# Side-chain swaps in a nanobody modelled against a bacterial hydrolase

The target was a hydrolase from Pseudomonadota.

Target sequence: MIIFLDYDGVLHPDAVYLEKGRPVLRAEGELFMWAPVLVDLLVDYPNVQIVLSTSWARVLRFSRAKAWLPDQLAAKVIGSTWHSRMSLPTEMNPGGRVTWWDDATRYQQIRRYVVRAGLQNWLALDDQPTGWEDSDRPNLIQTDSRTGLSDLKVQTLLARELARRSG

Starting nanobody (VHH), numbered sequentially along the chain: ELQLVESGGGLVQAGGSLTVSCAASGRSISGYILGWSRQAPGKERELVAVIGRSGITDYADTVKGRFTISRDNAKNTLYLQMNSLKPEDTAMYYCAATRYALIPYNYWGQGTQVTVSG

Predicted structure:
């Protein structure tokens, strides 16, 4: 089973900005303060794999984005919805200076990966419901951008979906 | 495509107030991080205010306490309320948007001129 993992609005509040090339949280708390919640939820699911669905992979590149995670989560990461070939001219939107990835919704980025990898069993942890097709909406574990995985209702929903899909 | 058009610029006396607006079309702004930048003649473009999808704001030190960014997703519009204006605030003001916090702004308006006299 694959989990698409967003960072902002999931592992910390969606209030991250670059300052002098470094990600900075402009809210109370620390970057990745809810990552231990996900570590705990996945302790009984050693076969779960993670695909990064975050702008951190686009901006910092895959390896640096992965390195921000606790080791227990980083060990599960197998890829990202972004890869360096998406910077090539063949990935530019028609007539534009914007790559497809930068202009796509989070769902479009995830869906491209799902289709190309032929995934049947996947979830997304994300705070952005924009553009989700009704047929895929049950795969979205939606967080509130301010509370992320600290929300007990979100934790309960994720735990139920992990149990249901791991049989 | 997301398209952005600024309006509400003009001439204002020092100490005065002005609101500039940015009307968006083609897509909803609800999925975007939004900002205001300005460029004075002979100077580099400067980001002065940012508002995230959840409404969290940040400001450049030069405008903090005087400028207020806001968004109305239902009207598809971004605002900048500018108070206690100074001649140094004279610039072309641009609204901008990006989907993701760490990615440079990739949608830009054509700008609206603000001129502060006195």
């Amino acid at each position: 089973m694959i989990i698409f993992l967003d960072y902002d609005g999931v592992l910390h509040p969606d209030a991250v900005y670059l300052e002098k090339g470094r990600p900075v949280l402009r809210a109370e708390g620390e970057l990745f303060m809810w990552a231990p919640v996900l570590v705990d939820l996945l302790v009984d699911y050693p076969n779960v794999q993670i695909v990064l669905s975050t702008s951190w992979a686009r901006v910092l590149r895959f390896s640096r984005a992965k390195a921000w995670l606790p080791d227990q989560l980083a060990a599960k990461v197998i890829g990202s919805t972004w890869h360096s070939r998406m910077s090539l001219p063949t990935e530019m939107n028609p007539g534009g200076r914007v790559t497809w990835w930068d202009d796509a919704t989070r769902y479009q980025q995830i869906r491209r990966y799902v289709v190309r990898a032929g995934l049947q069993n996947w979830l997304a942890l994300d705070d952005q419901p924009t553009g989700w097709e009704d047929s895929d909406r049950p795969n979205l574990i939606q967080t509130d951008s301010r509370t992320g995985l600290s929300d007990l209702k979100v934790q309960t929903l994720l735990a139920r979906e992990l149990a249901r899909r791991s049989g | 495509e997301l398209q952005l058009v600024e309006s509400g610029g003009g001439l204002v006396q020092a100490g005065g107030s002005l609101t500039v607006s940015c009307a968006a079309s083609g897509r909803s702004i609800s999925g975007y991080i939004l900002g205001w930048s300005r460029q004075a003649p002979g100077k580099e473009r400067e980001l002065v205010a940012v508002i995230g999808r959840s409404g969290i704001t940040d400001y450049a030190d030069t405008v903090k306490g005087r400028f207020t960014i806001s968004r109305d997703n239902a009207k598809n519009t971004l605002y900048l309320q500018m108070n206690s204006l100074k001649p140094e605030d004279t610039a072309m003001y641009y609204c901008a948007a990006t989907r993701y916090a760490l990615i440079p702004y990739n949608y830009w308006g054509q700008g609206t001129q603000v001129t502060v006299s006195g």

Every structure and outcome here was computed, and none came from a binding measurement.

## CDR2 and CDR3 at the target surface

The first mutant, I56→T in CDR2, ran level in silico with the starting design, which remained the reference, the best design so far. Isoleucine had rested against target A15 and formed a backbone hydrogen bond to target Y17, whereas the smaller, polar threonine only grazed Y17. Those contacts apparently contributed little.

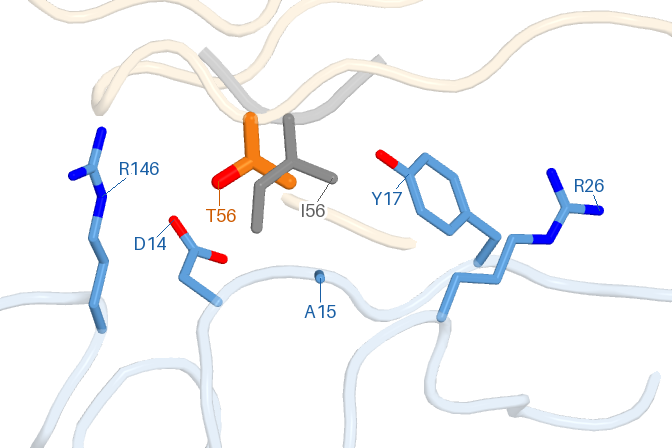
I56→T near target A15, Y17 and R146, with the old side chain in gray, the new one in orange and target residues in blue. Each close-up shows one of several predicted models, with close polar atoms joined by dashes; a bond that most other predictions lack is treated as absent in the text.

In CDR3, N106→M made no appreciable difference and was not kept. Asparagine had touched target V98, and the longer methionine also reached D102 and D103. Binder Y32, R99 and Y107 all gained interactions with target D103, yet this busier interface brought no predicted advantage.

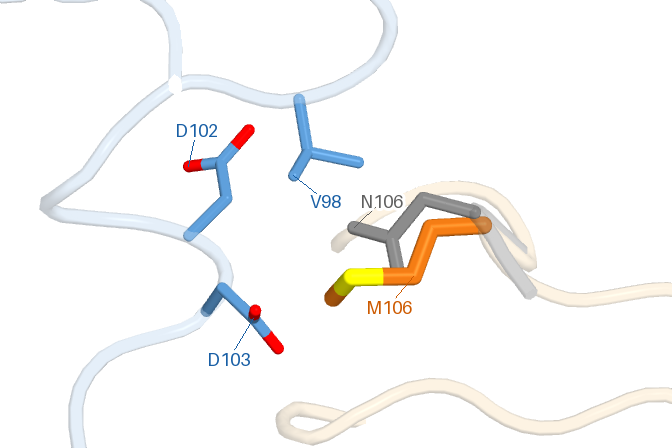
N106→M beside target V98, D102 and D103.

The CDR3 swap Y100→E underperformed the reference. Tyrosine had lain against target S55, W101 and R106, hydrogen bonding to Q109 and to the backbone of A104 and R106. Glutamate formed a salt bridge with target R106 and a hydrogen bond to Q128, but brought its charge near D8. The ion pair probably could not repay both that repulsion and the lost tyrosine contacts.

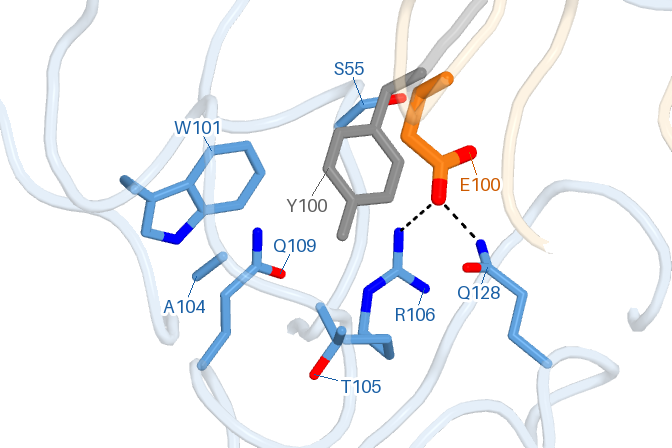
Y100→E among target S55, W101, R106 and Q128.

Next door, R99→Y underperformed by a wide margin. Arginine had leaned on target D103 and hydrogen bonded to its backbone. The tyrosine could not be placed reliably, so the cause was uncertain, though a rigid, neutral ring seemed a poor substitute for a flexible cation beside an acidic stretch of helix.

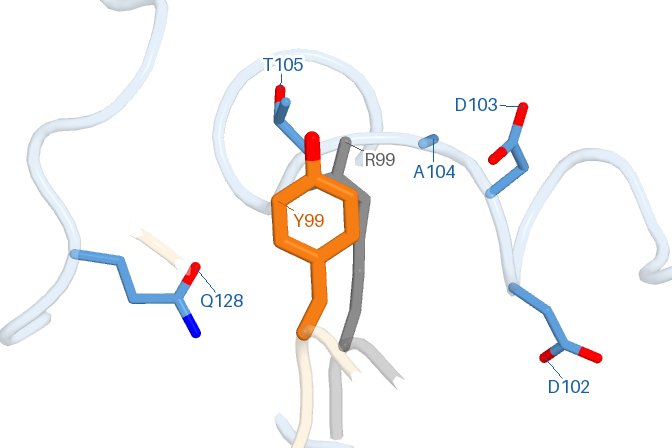
R99→Y with target residues D102 to T105 and Q128.

## CDR1 and the contacts around target D103

With G31→D in CDR1, the nanobody outperformed the starting design in silico and became the new reference. Glycine had made no lasting contact. Aspartate reached T130 in a target loop, sitting against it and forming a hydrogen bond. A carboxylate readily accepts a bond from a hydroxyl, and this added foothold plausibly explained the gain.

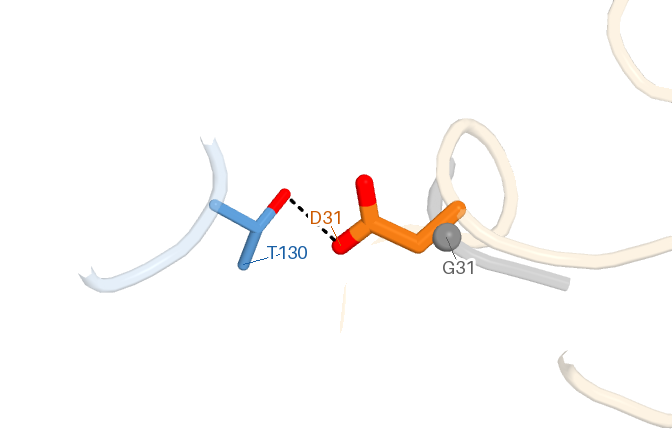
G31→D opposite target T130.

The CDR3 mutant Y107→N was on a par with this reference and was set aside. Tyrosine had hydrogen bonded to target D103, while the shorter asparagine found no steady partner. The bond seemed dispensable, perhaps because binder R27 and R99 also engaged that aspartate.

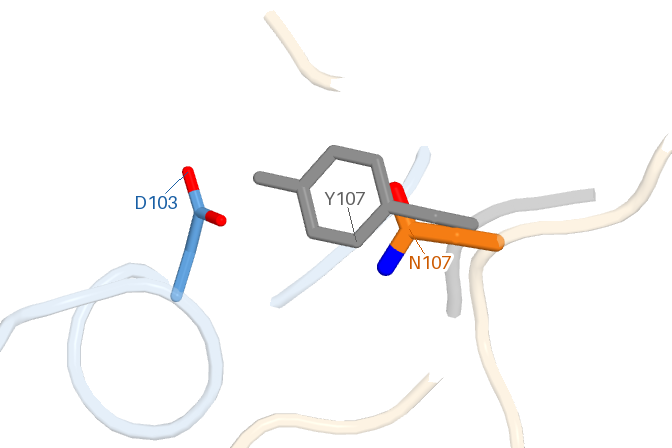
Y107→N near target D103.

R99→S underperformed heavily. No dependable placement emerged for the serine, leaving its contacts unknown. Its short side chain was unlikely to span the distance that arginine had covered to the backbone of target D103.

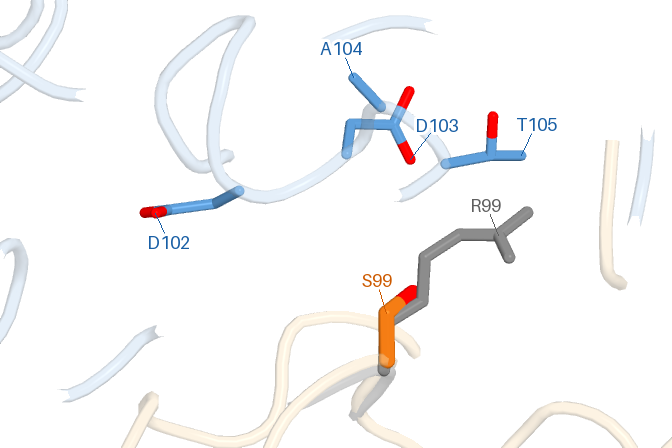
R99→S alongside target D102, D103, A104 and T105.

The conservative CDR1 swap I33→L left performance essentially unchanged, and isoleucine stayed. Neither isomer made sustained contact with the target, so moving the branch point of the side chain presumably altered little at the interface.

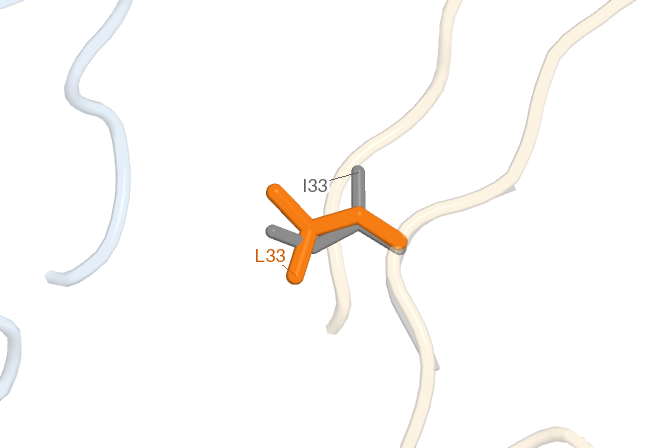
I33→L, with no target residue close enough to be drawn.

Y100→G underperformed the reference severely. The packing against target W101 and R106 disappeared, as did the hydrogen bonds to the backbone of A104 and R106, leaving only a faint touch on S55. Binder I103 also lost contact with target D102. Together with the glutamate mutant, this suggested that the site favored a large ring able to donate a hydrogen bond.

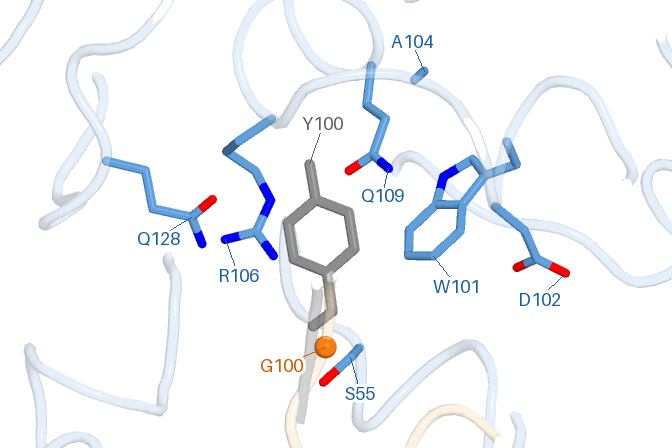
Y100→G amid target S55, W101, A104 and R106.

The mutant R99→L also underperformed by a long way. Leucine still lay against target D103, but its hydrocarbon side chain could not bond to the backbone there, and binder R53 lost a salt bridge with target D127. Packing alone thus appeared insufficient at position 99. Tyrosine, serine and leucine all lacked arginine's combination of reach, positive charge and hydrogen bond donors.

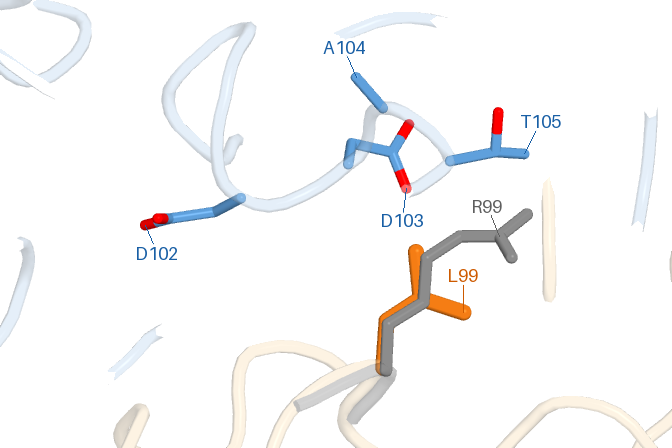
R99→L next to target D103 and its neighbors D102, A104 and T105.

## CDR2 and the target segment from P13 to Y17

In CDR2, I56→F outperformed the reference and was carried forward with D31. Phenylalanine preserved isoleucine's contact with target A15 and the backbone hydrogen bond to Y17, while extending to P13, D14, A27 and R146. The broad ring probably helped by covering loop surface that neither isoleucine nor threonine reached. A position that tolerated a smaller residue had still offered room to improve.

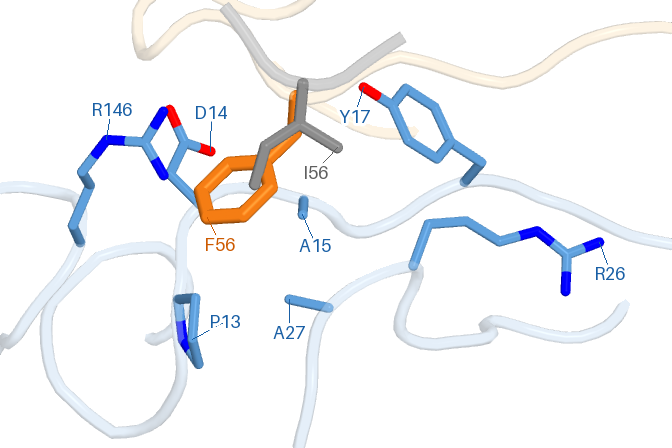
I56→F among target P13, D14, A15, Y17, A27 and R146.

Adding G52→A in the same loop gave a mutant that outperformed the reference in silico and replaced it. Glycine had brushed target Y17, and alanine lightly touched D14 and A15 as well. Larger changes occurred nearby: binder S54 gained side-chain and backbone hydrogen bonds to target D14, which lost its salt bridge with binder R53. Target Y17 lost its backbone bond from binder F56 and its packing with binder D58, which now lay near the like-charged target E19. The methyl group may have favored a better-fitting loop shape, but these mixed changes did not clearly explain the gain.

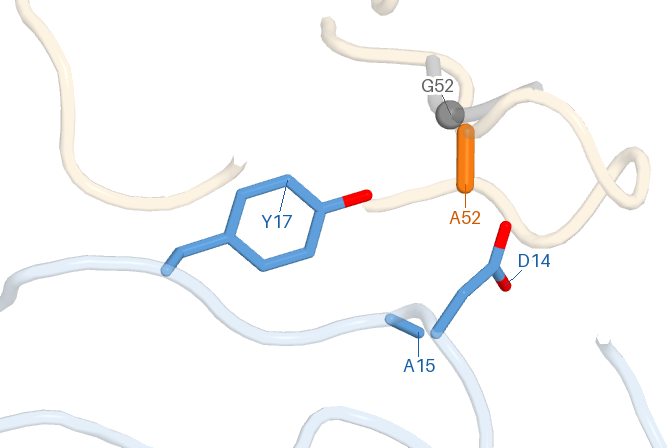
G52→A beside target D14, A15 and Y17.

## The three loops across the target's strands and helices

Against the reference now carrying D31, A52 and F56, the CDR3 swap A101→G underperformed sharply. Alanine had nestled against target V16 and made a backbone hydrogen bond to S55, whereas glycine merely skimmed V16, Y17 and L18. Binder S54 lost its bonds to target D14, and binder Y100 traded packing on target Q109 for S55. Removing the methyl group likely both left a gap and loosened the loop.

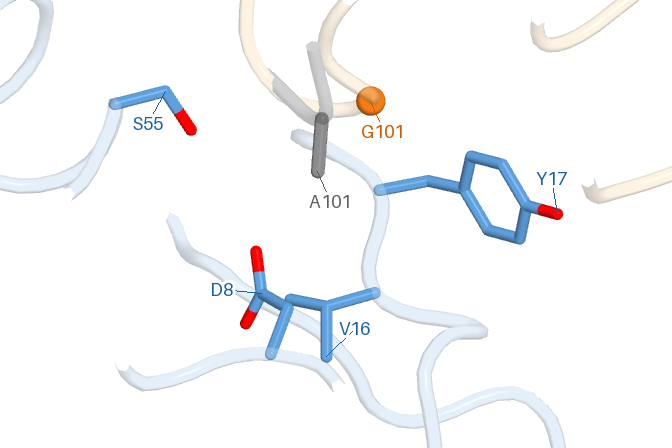
A101→G near target D8, V16, Y17 and S55.

I33→L, tried again in this background, was indistinguishable from the reference and was not adopted. Isoleucine's marginal contact with target Y17 vanished, and binder R99 shifted its packing from target D103 to T105. Neither change seemed to matter.

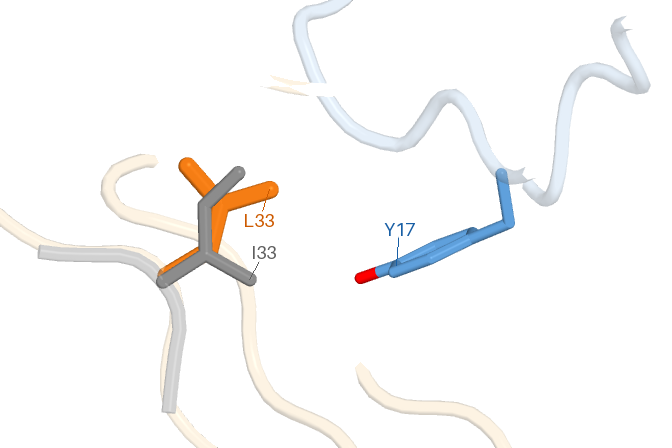
I33→L with target Y17.

A repeat of R99→S greatly underperformed the reference. Serine only grazed target D102, and arginine's hold on D103 was gone. Binder Y100, A101 and I103 lost their packing against target Q109, V16 and D102, respectively. The spread of these losses suggested that arginine helped to seat much of CDR3.

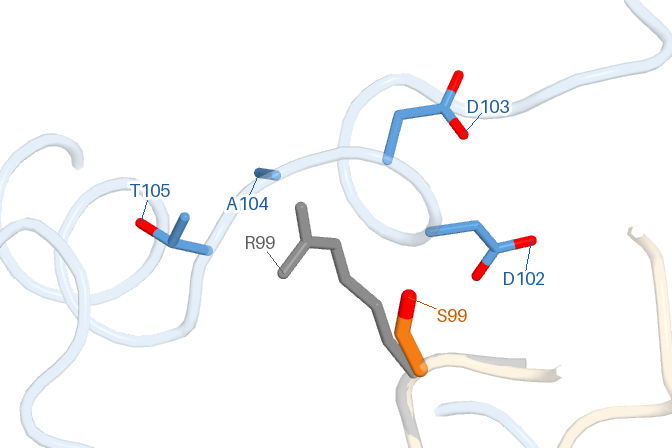
R99→S facing the target stretch from D102 to T105.

The CDR2 mutant R53→Y underperformed in silico. Both residues lay against target Q128, but only arginine could form the salt bridge with target D127. Among other shifts, binder A101 lost its packing on target V16, while binder D58 moved away from target E19 and onto Y17. The missing charge pair was the simplest explanation for the decline.

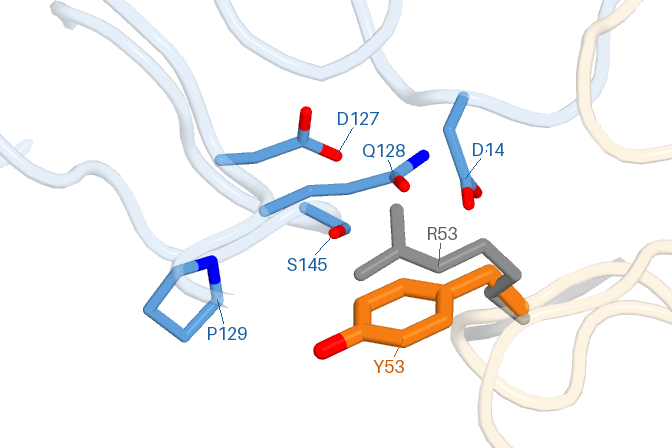
R53→Y near target D14, D127 and Q128.

Back in CDR3, A101→D underperformed the reference. Aspartate retained the backbone hydrogen bond to target S55 and replaced packing on V16 with a bond to its backbone, but its carboxylate sat close to target D8 and D14. Binder R53 and S54 also rearranged their contacts with D14. Charge repulsion probably outweighed the new bond, and alanine appeared to suit the site by filling it without adding charge.

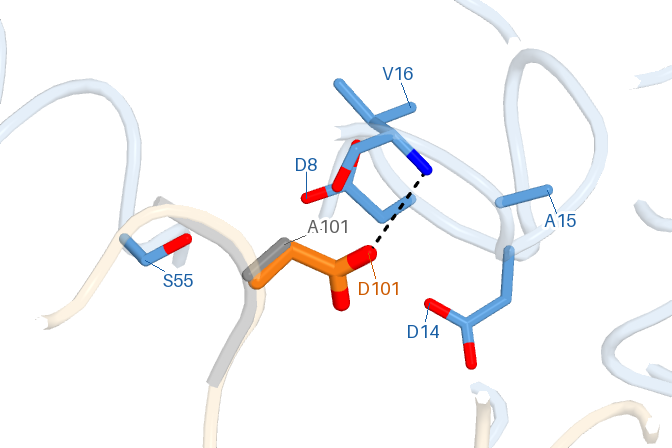
A101→D among target D8, D14, V16 and S55.

The neighboring swap L102→V underperformed by a large margin. Leucine had spanned a mostly hydrophobic patch formed by target strand residues V16, Y17, L18 and P23 and helix residues W56 and V59. Valine touched only L18, S55 and V59. Although also nonpolar, it was shorter and branched closer to the backbone, and apparently could not fill the same space.

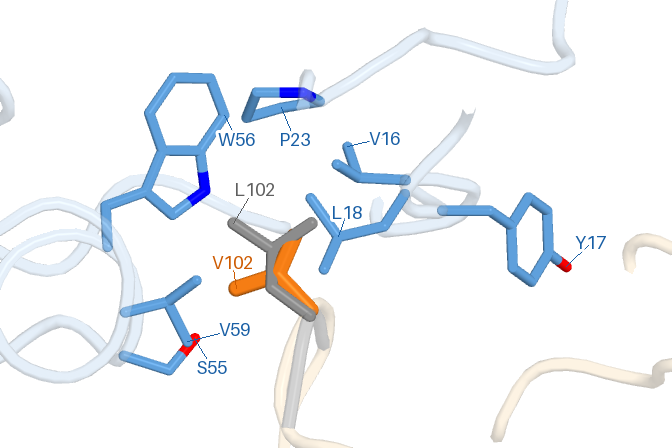
L102→V against target V16, Y17, L18, P23, W56 and V59.

## The interface as a whole

The best design of the series combined G31→D/G52→A/I56→F. It far outperformed the starting nanobody in silico, and its interface was predicted with confidence.

Final sequence: ELQLVESGGGLVQAGGSLTVSCAASGRSISDYILGWSRQAPGKERELVAVIARSGFTDYADTVKGRFTISRDNAKNTLYLQMNSLKPEDTAMYYCAATRYALIPYNYWGQGTQVTVSG

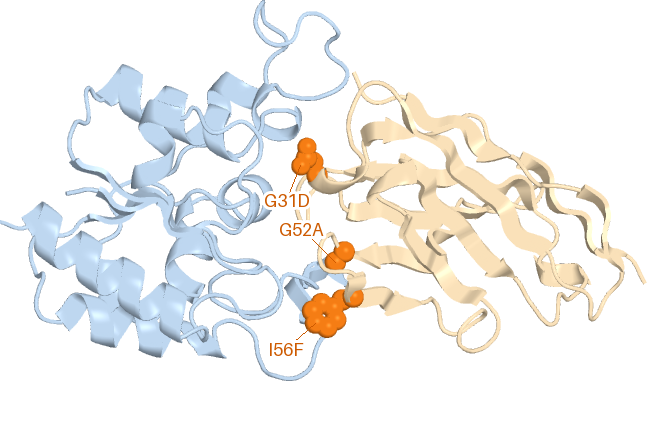
The whole final complex, with the target in pale blue, the binder in pale orange and the side chains of binder D31, A52 and F56 as orange spheres.

The predictions favored an interface anchored by binder positions 99 to 102 in CDR3. They called for arginine at 99 to reach the backbone of target D103, and tyrosine at 100 to pack and hydrogen bond around target W101 and R106. A small, neutral alanine suited position 101 against target V16, and position 102 needed leucine's length to cover the hydrophobic patch. Binder I103 packed alongside them but was never varied.

Around this core, the models preferred a hydrogen bond acceptor at 31 for target T130, alanine over glycine at 52, a positive charge at 53 for target D127, and an aromatic ring at 56 across the target's loops. Positions 33, 106 and 107 were indifferent to the swaps tried, even when contacts were gained or lost. For predicted binding, the changes to avoid were shrinking the core side chains, replacing R53 or R99 with neutral residues, and placing a carboxylate at 100 or 101, close to target D8.